Q: The target is an HPt domain-containing protein from unclassified Betaproteobacteria.

Target sequence: MNPVQLDRELIDEIKQVERVTGQSNLFSGFVSQLEGSLAEFRPTFSDCVARGDTNGAARAAHTLLGACRQLGARELSDLFAAIEGSAKAGDYAEAQRKFDAGAQLIAQSLEALKRA

Starting minibinder: SKEALKEILEEAENIPPDEVSEFLQEVFKIGLEISAEESEEEEEEFRKVFREILRKIREIFEEEEQ

Here is the predicted structure of the unmutated complex.
């Protein structure tokens, strides 16, 4: 299995700020926020679908796309772009299937971010 | 909102050293809120501002080392 690839340019910029400021928990705090957002995605998305809030379902996926992009997790951002696409097409079962099928990628990406 | 981003960038120049982490965590959270609004223009502007904030903080602290 190939290791998850991360966009190191932004990560390294954050690490440089940690070095010069002595704040060793900047990047790990961002990763914790992403981890929380990932944990809330499925219940948030499911609730939107149950209420018929189609725009909210698409926004939930887009929020994760943006968060993953900000931390250089390109493969995760691609996953959520695909989920958003299914949600905008009204195919919510496919959006949820894509999220569930991505569980290993999510776990591996979080592991890679925590080691970064 | 463009006005909020300008205020955040100005605030970065005056952040006390012991508040840098808390400030950047809040800026990251604002980025999540901007993504939820689905404005591509605001998202691109936020990414530029976020990198500019990181650059400003790094420069300030590097100057203090000299």

A: Every structure and binding effect described here is a computational prediction, not a measurement.

Q: Does binding get worse or better with F28→P/E38→N/E43→D/E62→R in the binder?

A: Much worse, most likely. F28, on the binder's second helix, rests against target F30, Q33, Q70 and L71. Proline only grazes Q70 and may also distort the helix. Binder positions 38 and 62 lose their contacts, and a new salt bridge from D43 to target R69 apparently cannot compensate. The starting design remains the parent sequence.

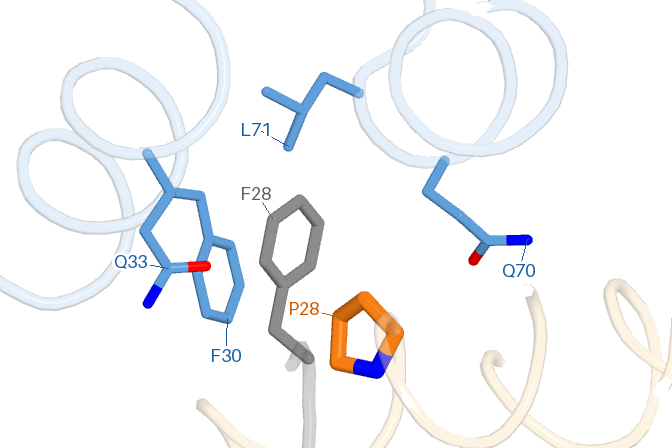
F28→P, with the old side chain gray, the new one orange, and target F30, Q33, Q70 and L71 blue. These views use one predicted model apiece and draw its polar contacts as dashes; the text counts only contacts that most of the models share.

Q: Does S21→E/R47→W/F61→Q weaken binding?

A: No, it is predicted to strengthen it. Where serine meets only target Q23, E21 reaches further and hydrogen-bonds to the backbone of target N25 and L26. On the third helix, W47 removes a positive charge near target R69 and lies against G66, A67 and Q70. Either change could help, while Q61 keeps target V20 but loses T21. All three mutations enter the parent sequence.

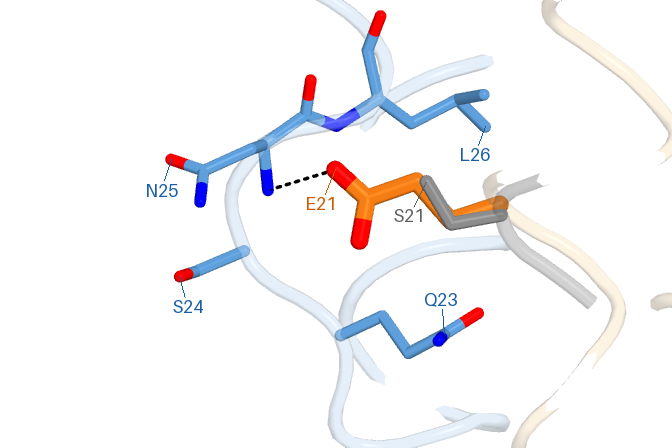
S21→E beside target Q23, S24, N25 and L26.

Q: Say we engineer in D18→H/L24→T/K29→N. Gain, loss, or no real change?

A: No real change is predicted, so the parent sequence stays. H18 loses a backbone hydrogen bond to target Q23, T24 keeps target F30 but leaves L26, and position 29 remains marginal. Binder E21 also loses its bonds to the target backbone, which suggests they are not essential.

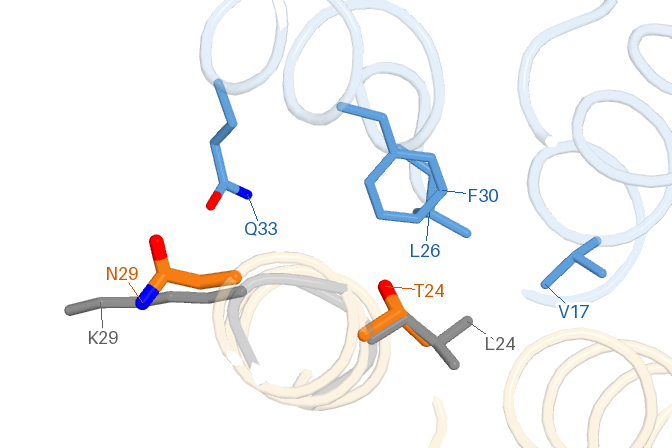
L24→T/K29→N with target V17, L26, F30 and Q33.

Q: Is P17→S/D18→N/F28→I worth it?

A: Probably not, as binding is predicted to fall sharply. Isoleucine at 28 still touches target F30 but misses Q33 and L71, so being hydrophobic may not be enough there. S17 and N18 only brush target Q23, and position 18 loses its backbone hydrogen bond.

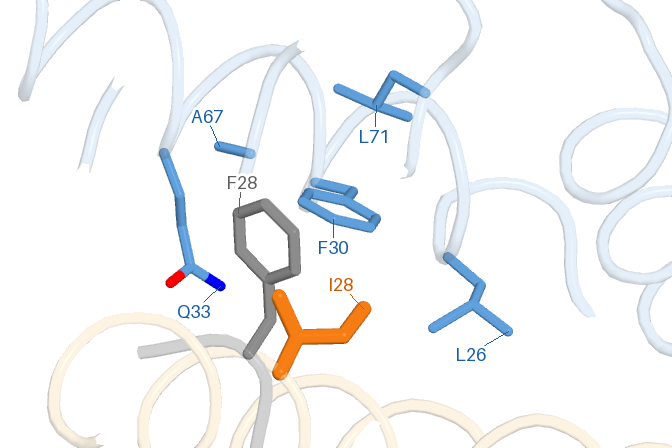
F28→I among target L26, F30, Q33, A67 and L71.

Q: Does F28→W/E43→Y/R51→M push affinity up or down?

A: Far down, by prediction. W28 retains target F30 and L71 and adds L10 and Q70, while Y43 moves from target H62 to G66, R69 and Q70. However, M51 loses arginine's salt bridge to target E13 and hydrogen bonds to L10 and Q70. Binder L24 and Q25 also lose contacts, perhaps because the larger rings shift the fit.

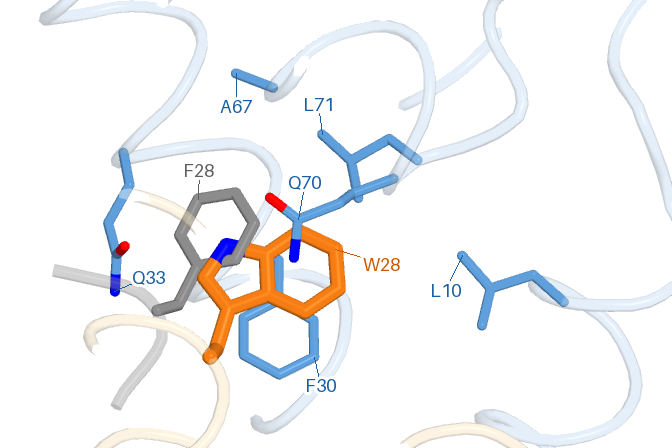
F28→W with target L10, F30, Q33, Q70 and L71.

Q: Is binding worse or better with Q25→Y/F28→L/R51→Y?

A: Much worse, most likely. This variant cannot be placed reliably on the target, so its contacts are unknown. In the parent sequence, Q25 hydrogen-bonds to target Q33 and the backbone of L26 and F30. Replacing it along with binder F28 and R51 plausibly disturbs both contacting helices.

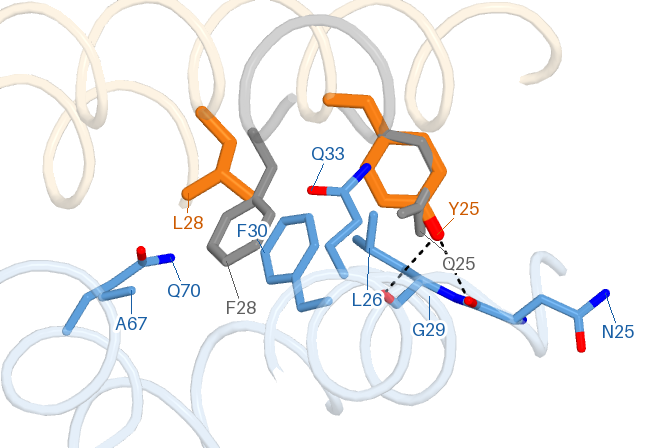
Q25→Y/F28→L near target L26, G29, F30 and Q33.

Q: Does E43→D/F50→D/R58→E weaken binding?

A: Yes, it is predicted to. D43 still meets target H62, and E58 meets target Q16 and V20. Position 50 trades ring contact with target F30 for a hydrogen bond to Q70, and a charge may be costly beside that nonpolar surface. The binder's backbone bonds to target Q23 also disappear.

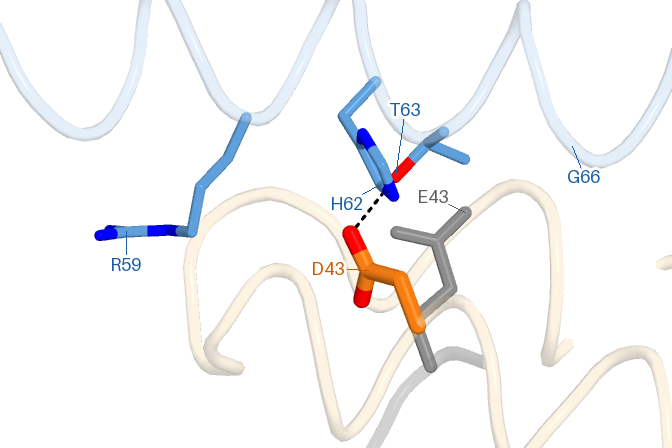
E43→D beside target R59, H62, T63 and G66.

Q: Say we introduce D18→A/L32→V/E65→D. Gain, loss, or no real change?

A: A predicted loss. A18 keeps the backbone bond to target Q23, but the shorter V32 leaves target Q33, and D65 loses a faint contact with target V20. Binder L24 also comes away from target F30. Several small losses may add up.

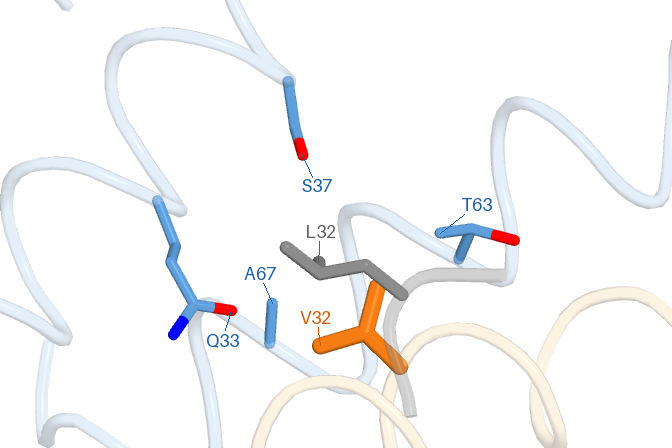
L32→V with target Q33, S37, T63 and A67.

Q: What about E21→K/E44→L/R51→N? Worth it?

A: Probably not, since binding is expected to fall. K21 still lies along target Q23, N25 and L26 but lacks glutamate's bonds to their backbone, and L44 makes no lasting contact. N51 keeps a hydrogen bond to target Q70 while losing L10 and E13, plausibly because asparagine is short and uncharged.

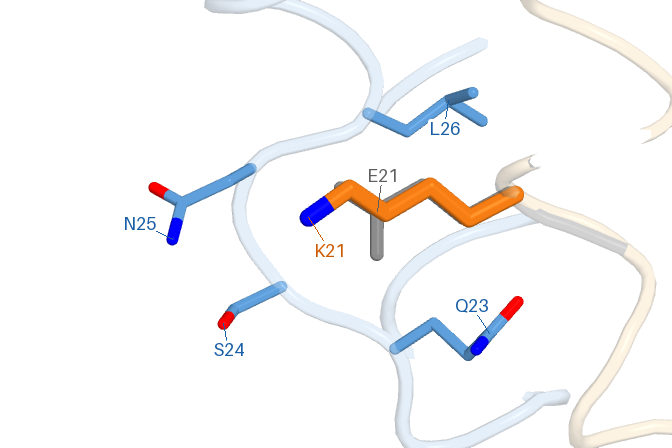
E21→K beside target Q23, S24, N25 and L26.

Q: Does D18→E/E37→K/E43→S move affinity up or down?

A: Up, the predictions say, though the contacts do not clearly explain it. E18 keeps the backbone bond to target Q23, K37 only skims target R59 as glutamate does, and S43 draws back from target H62. Elsewhere, binder L32 gains target T63, and binder F50 gains target Q70. This becomes the parent sequence.

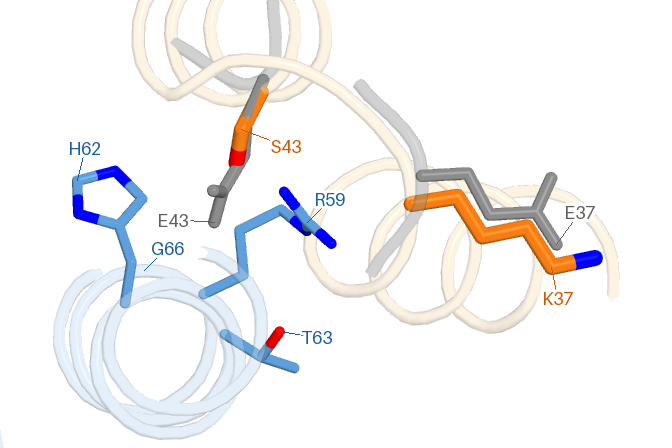
E37→K/E43→S near target R59, H62, T63 and G66.

Q: Does binding get worse or better with S35→R/F50→Y/E65→V?

A: Worse, most likely. R35 gives up serine's contact with target T63 and edges toward the like-charged R59. Y50 preserves the contacts with target F30 and Q70, while V65 holds nothing. Binder R51 also loses target L10, so the added hydroxyl at 50 cannot be singled out.

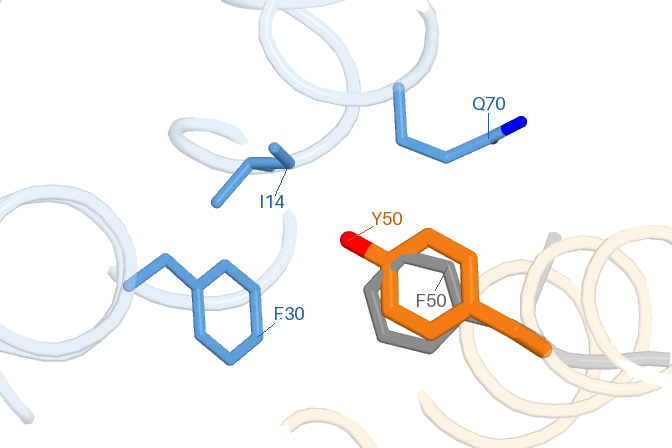
F50→Y with target I14, F30 and Q70.

Q: Does L24→M/F28→L/S35→M weaken binding?

A: Yes, and the predicted loss is large. M24 keeps target L26 and F30, and M35 keeps target T63. L28 retains target F30 and Q33 but loses A67 and L71, making it the likeliest cause, although this step does not isolate it.

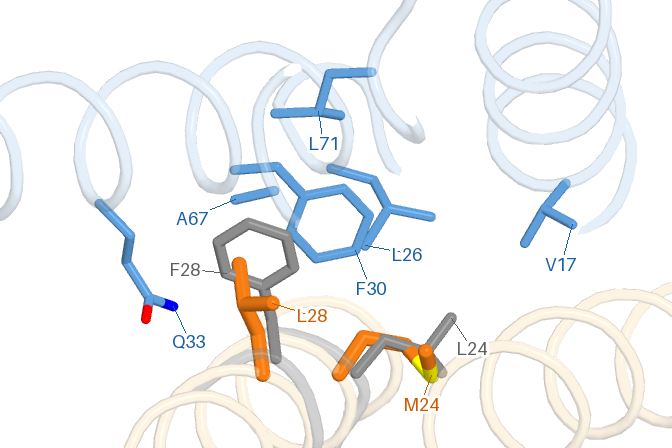
L24→M/F28→L among target L26, F30, Q33, A67 and L71.

Q: Say we build in E21→N/W47→Q/F50→E/E62→Q. Gain, loss, or no real change?

A: A large predicted loss. N21 retains only target L26, Q47 scarcely reaches the surface around target G66, and E50 leaves target F30 while hydrogen-bonding to Q70. Q62 also forfeits a salt bridge to target R19. Swapping two broad rings for polar side chains probably removes useful packing.

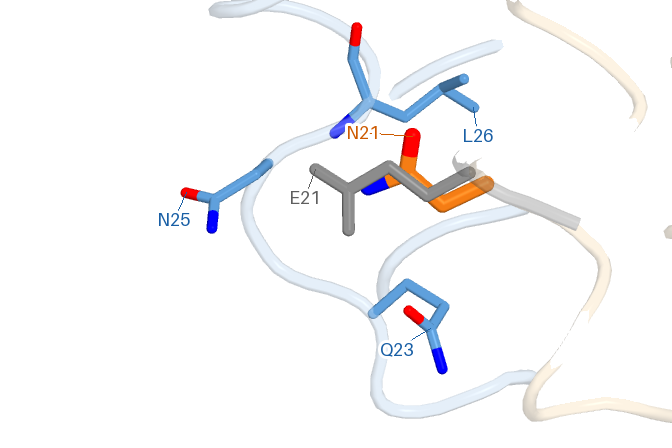
E21→N beside target Q23, N25 and L26.

Q: Is A4→L/P17→A/V49→A/E65→Q worth making?

A: Probably, yes. A gain in binding is predicted. Q65 hydrogen-bonds to the backbone of target V20, which glutamate only grazes, and an amide can donate a bond where a carboxylate cannot. A17 touches target T21 as proline does. Positions 4 and 49 make no lasting target contact, so any contribution is presumably indirect. All four mutations join the parent sequence.

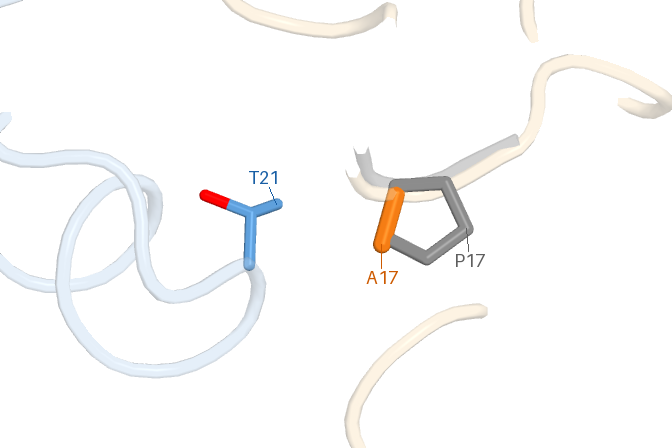
P17→A next to target T21.

Q: Does V20→D/Q25→H/W47→Q/F50→H push the binder's affinity up or down?

A: Steeply down, by prediction, and no dependable bound arrangement emerges. In the parent sequence, binder V20 touches target T21, while W47 and F50 together cover target G66, Q70 and F30. Making these three more polar while replacing the hydrogen-bonding Q25 may remove too much support.

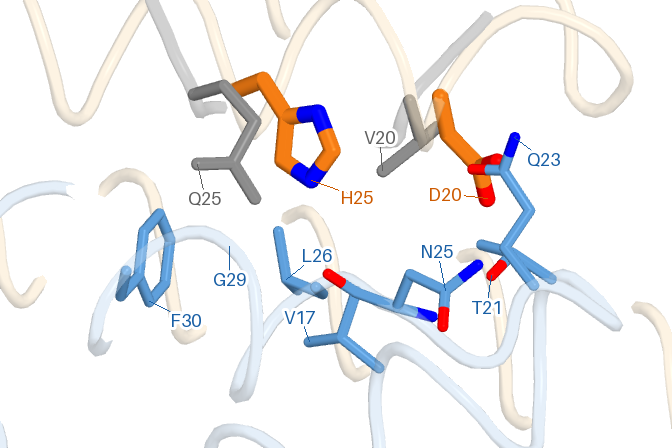
V20→D/Q25→H laid onto the parent sequence's pose, near target T21, Q23, L26, G29 and F30.

Q: Is binding worse or better with Q25→L/K29→H/L54→V?

A: Most likely neither. L25 loses glutamine's side-chain hydrogen bonds but nestles against target L26, G29 and F30, which may compensate. H29 gains a backbone bond to target Q33, and V54 shifts from target V17 to L10 and E13. Binder R51 loses its salt bridge without evident net cost. The parent sequence stays.

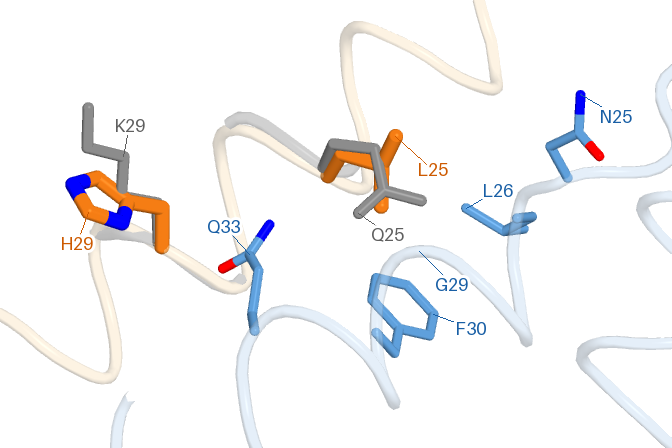
Q25→L/K29→H with target L26, G29, F30 and Q33.

Q: Does E21→Y/K29→R/L32→I weaken binding?

A: No, predicted binding looks unaffected. Y21 covers target Q23, N25 and L26 without glutamate's hydrogen bonds, so ring packing may substitute. R29 adds a backbone bond to target Q33, and position 32 remains only loosely engaged. These mutations are not kept.

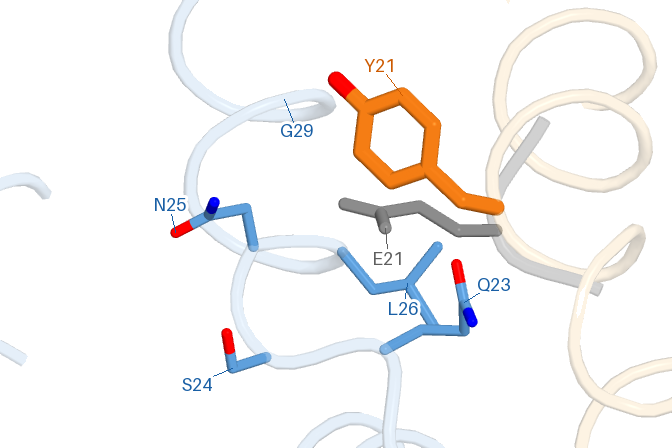
E21→Y beside target Q23, S24, N25, L26 and G29.

Q: Which design is best overall?

A: The current parent sequence, which is predicted to bind far better than the start. It carries A4→L/P17→A/D18→E/S21→E/E37→K/E43→S/R47→W/V49→A/F61→Q/E65→Q.

Final sequence: SKELLKEILEEAENIPAEEVEEFLQEVFKIGLEISAKESEEESEEFWKAFREILRKIREIQEEEQQ

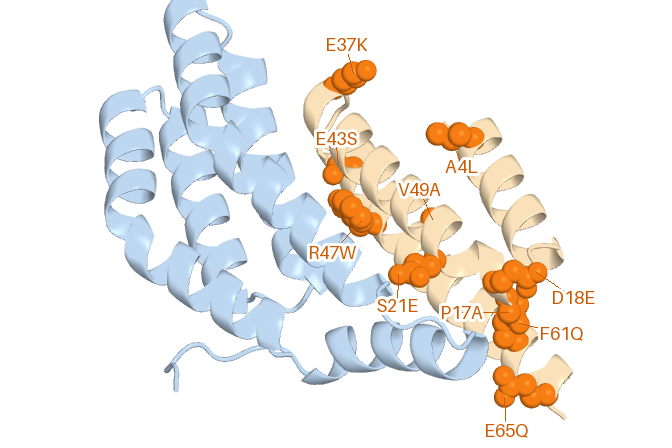
The final complex, with the target pale blue, the binder pale orange, and side chains that differ from the start as orange spheres.

Q: What does this target want from a binder?

A: The predictions favor binder F28, W47 and F50 as an aromatic core against target F30, G66, Q70 and L71. Mutations always come in groups, so individual roles are inferred, but every step replacing F28 fares far worse, even with tryptophan.

Around that core, they favor glutamate at 21 along the target's Q23 loop and glutamine at 25, with tyrosine and leucine, respectively, apparently tolerated. They also favor a long, positive R51 near target E13, an acidic E62 near target R19, and an amide at 65 for the backbone of target V20. They argue against resizing F28, placing polar or charged side chains at 47 and 50, and replacing R51.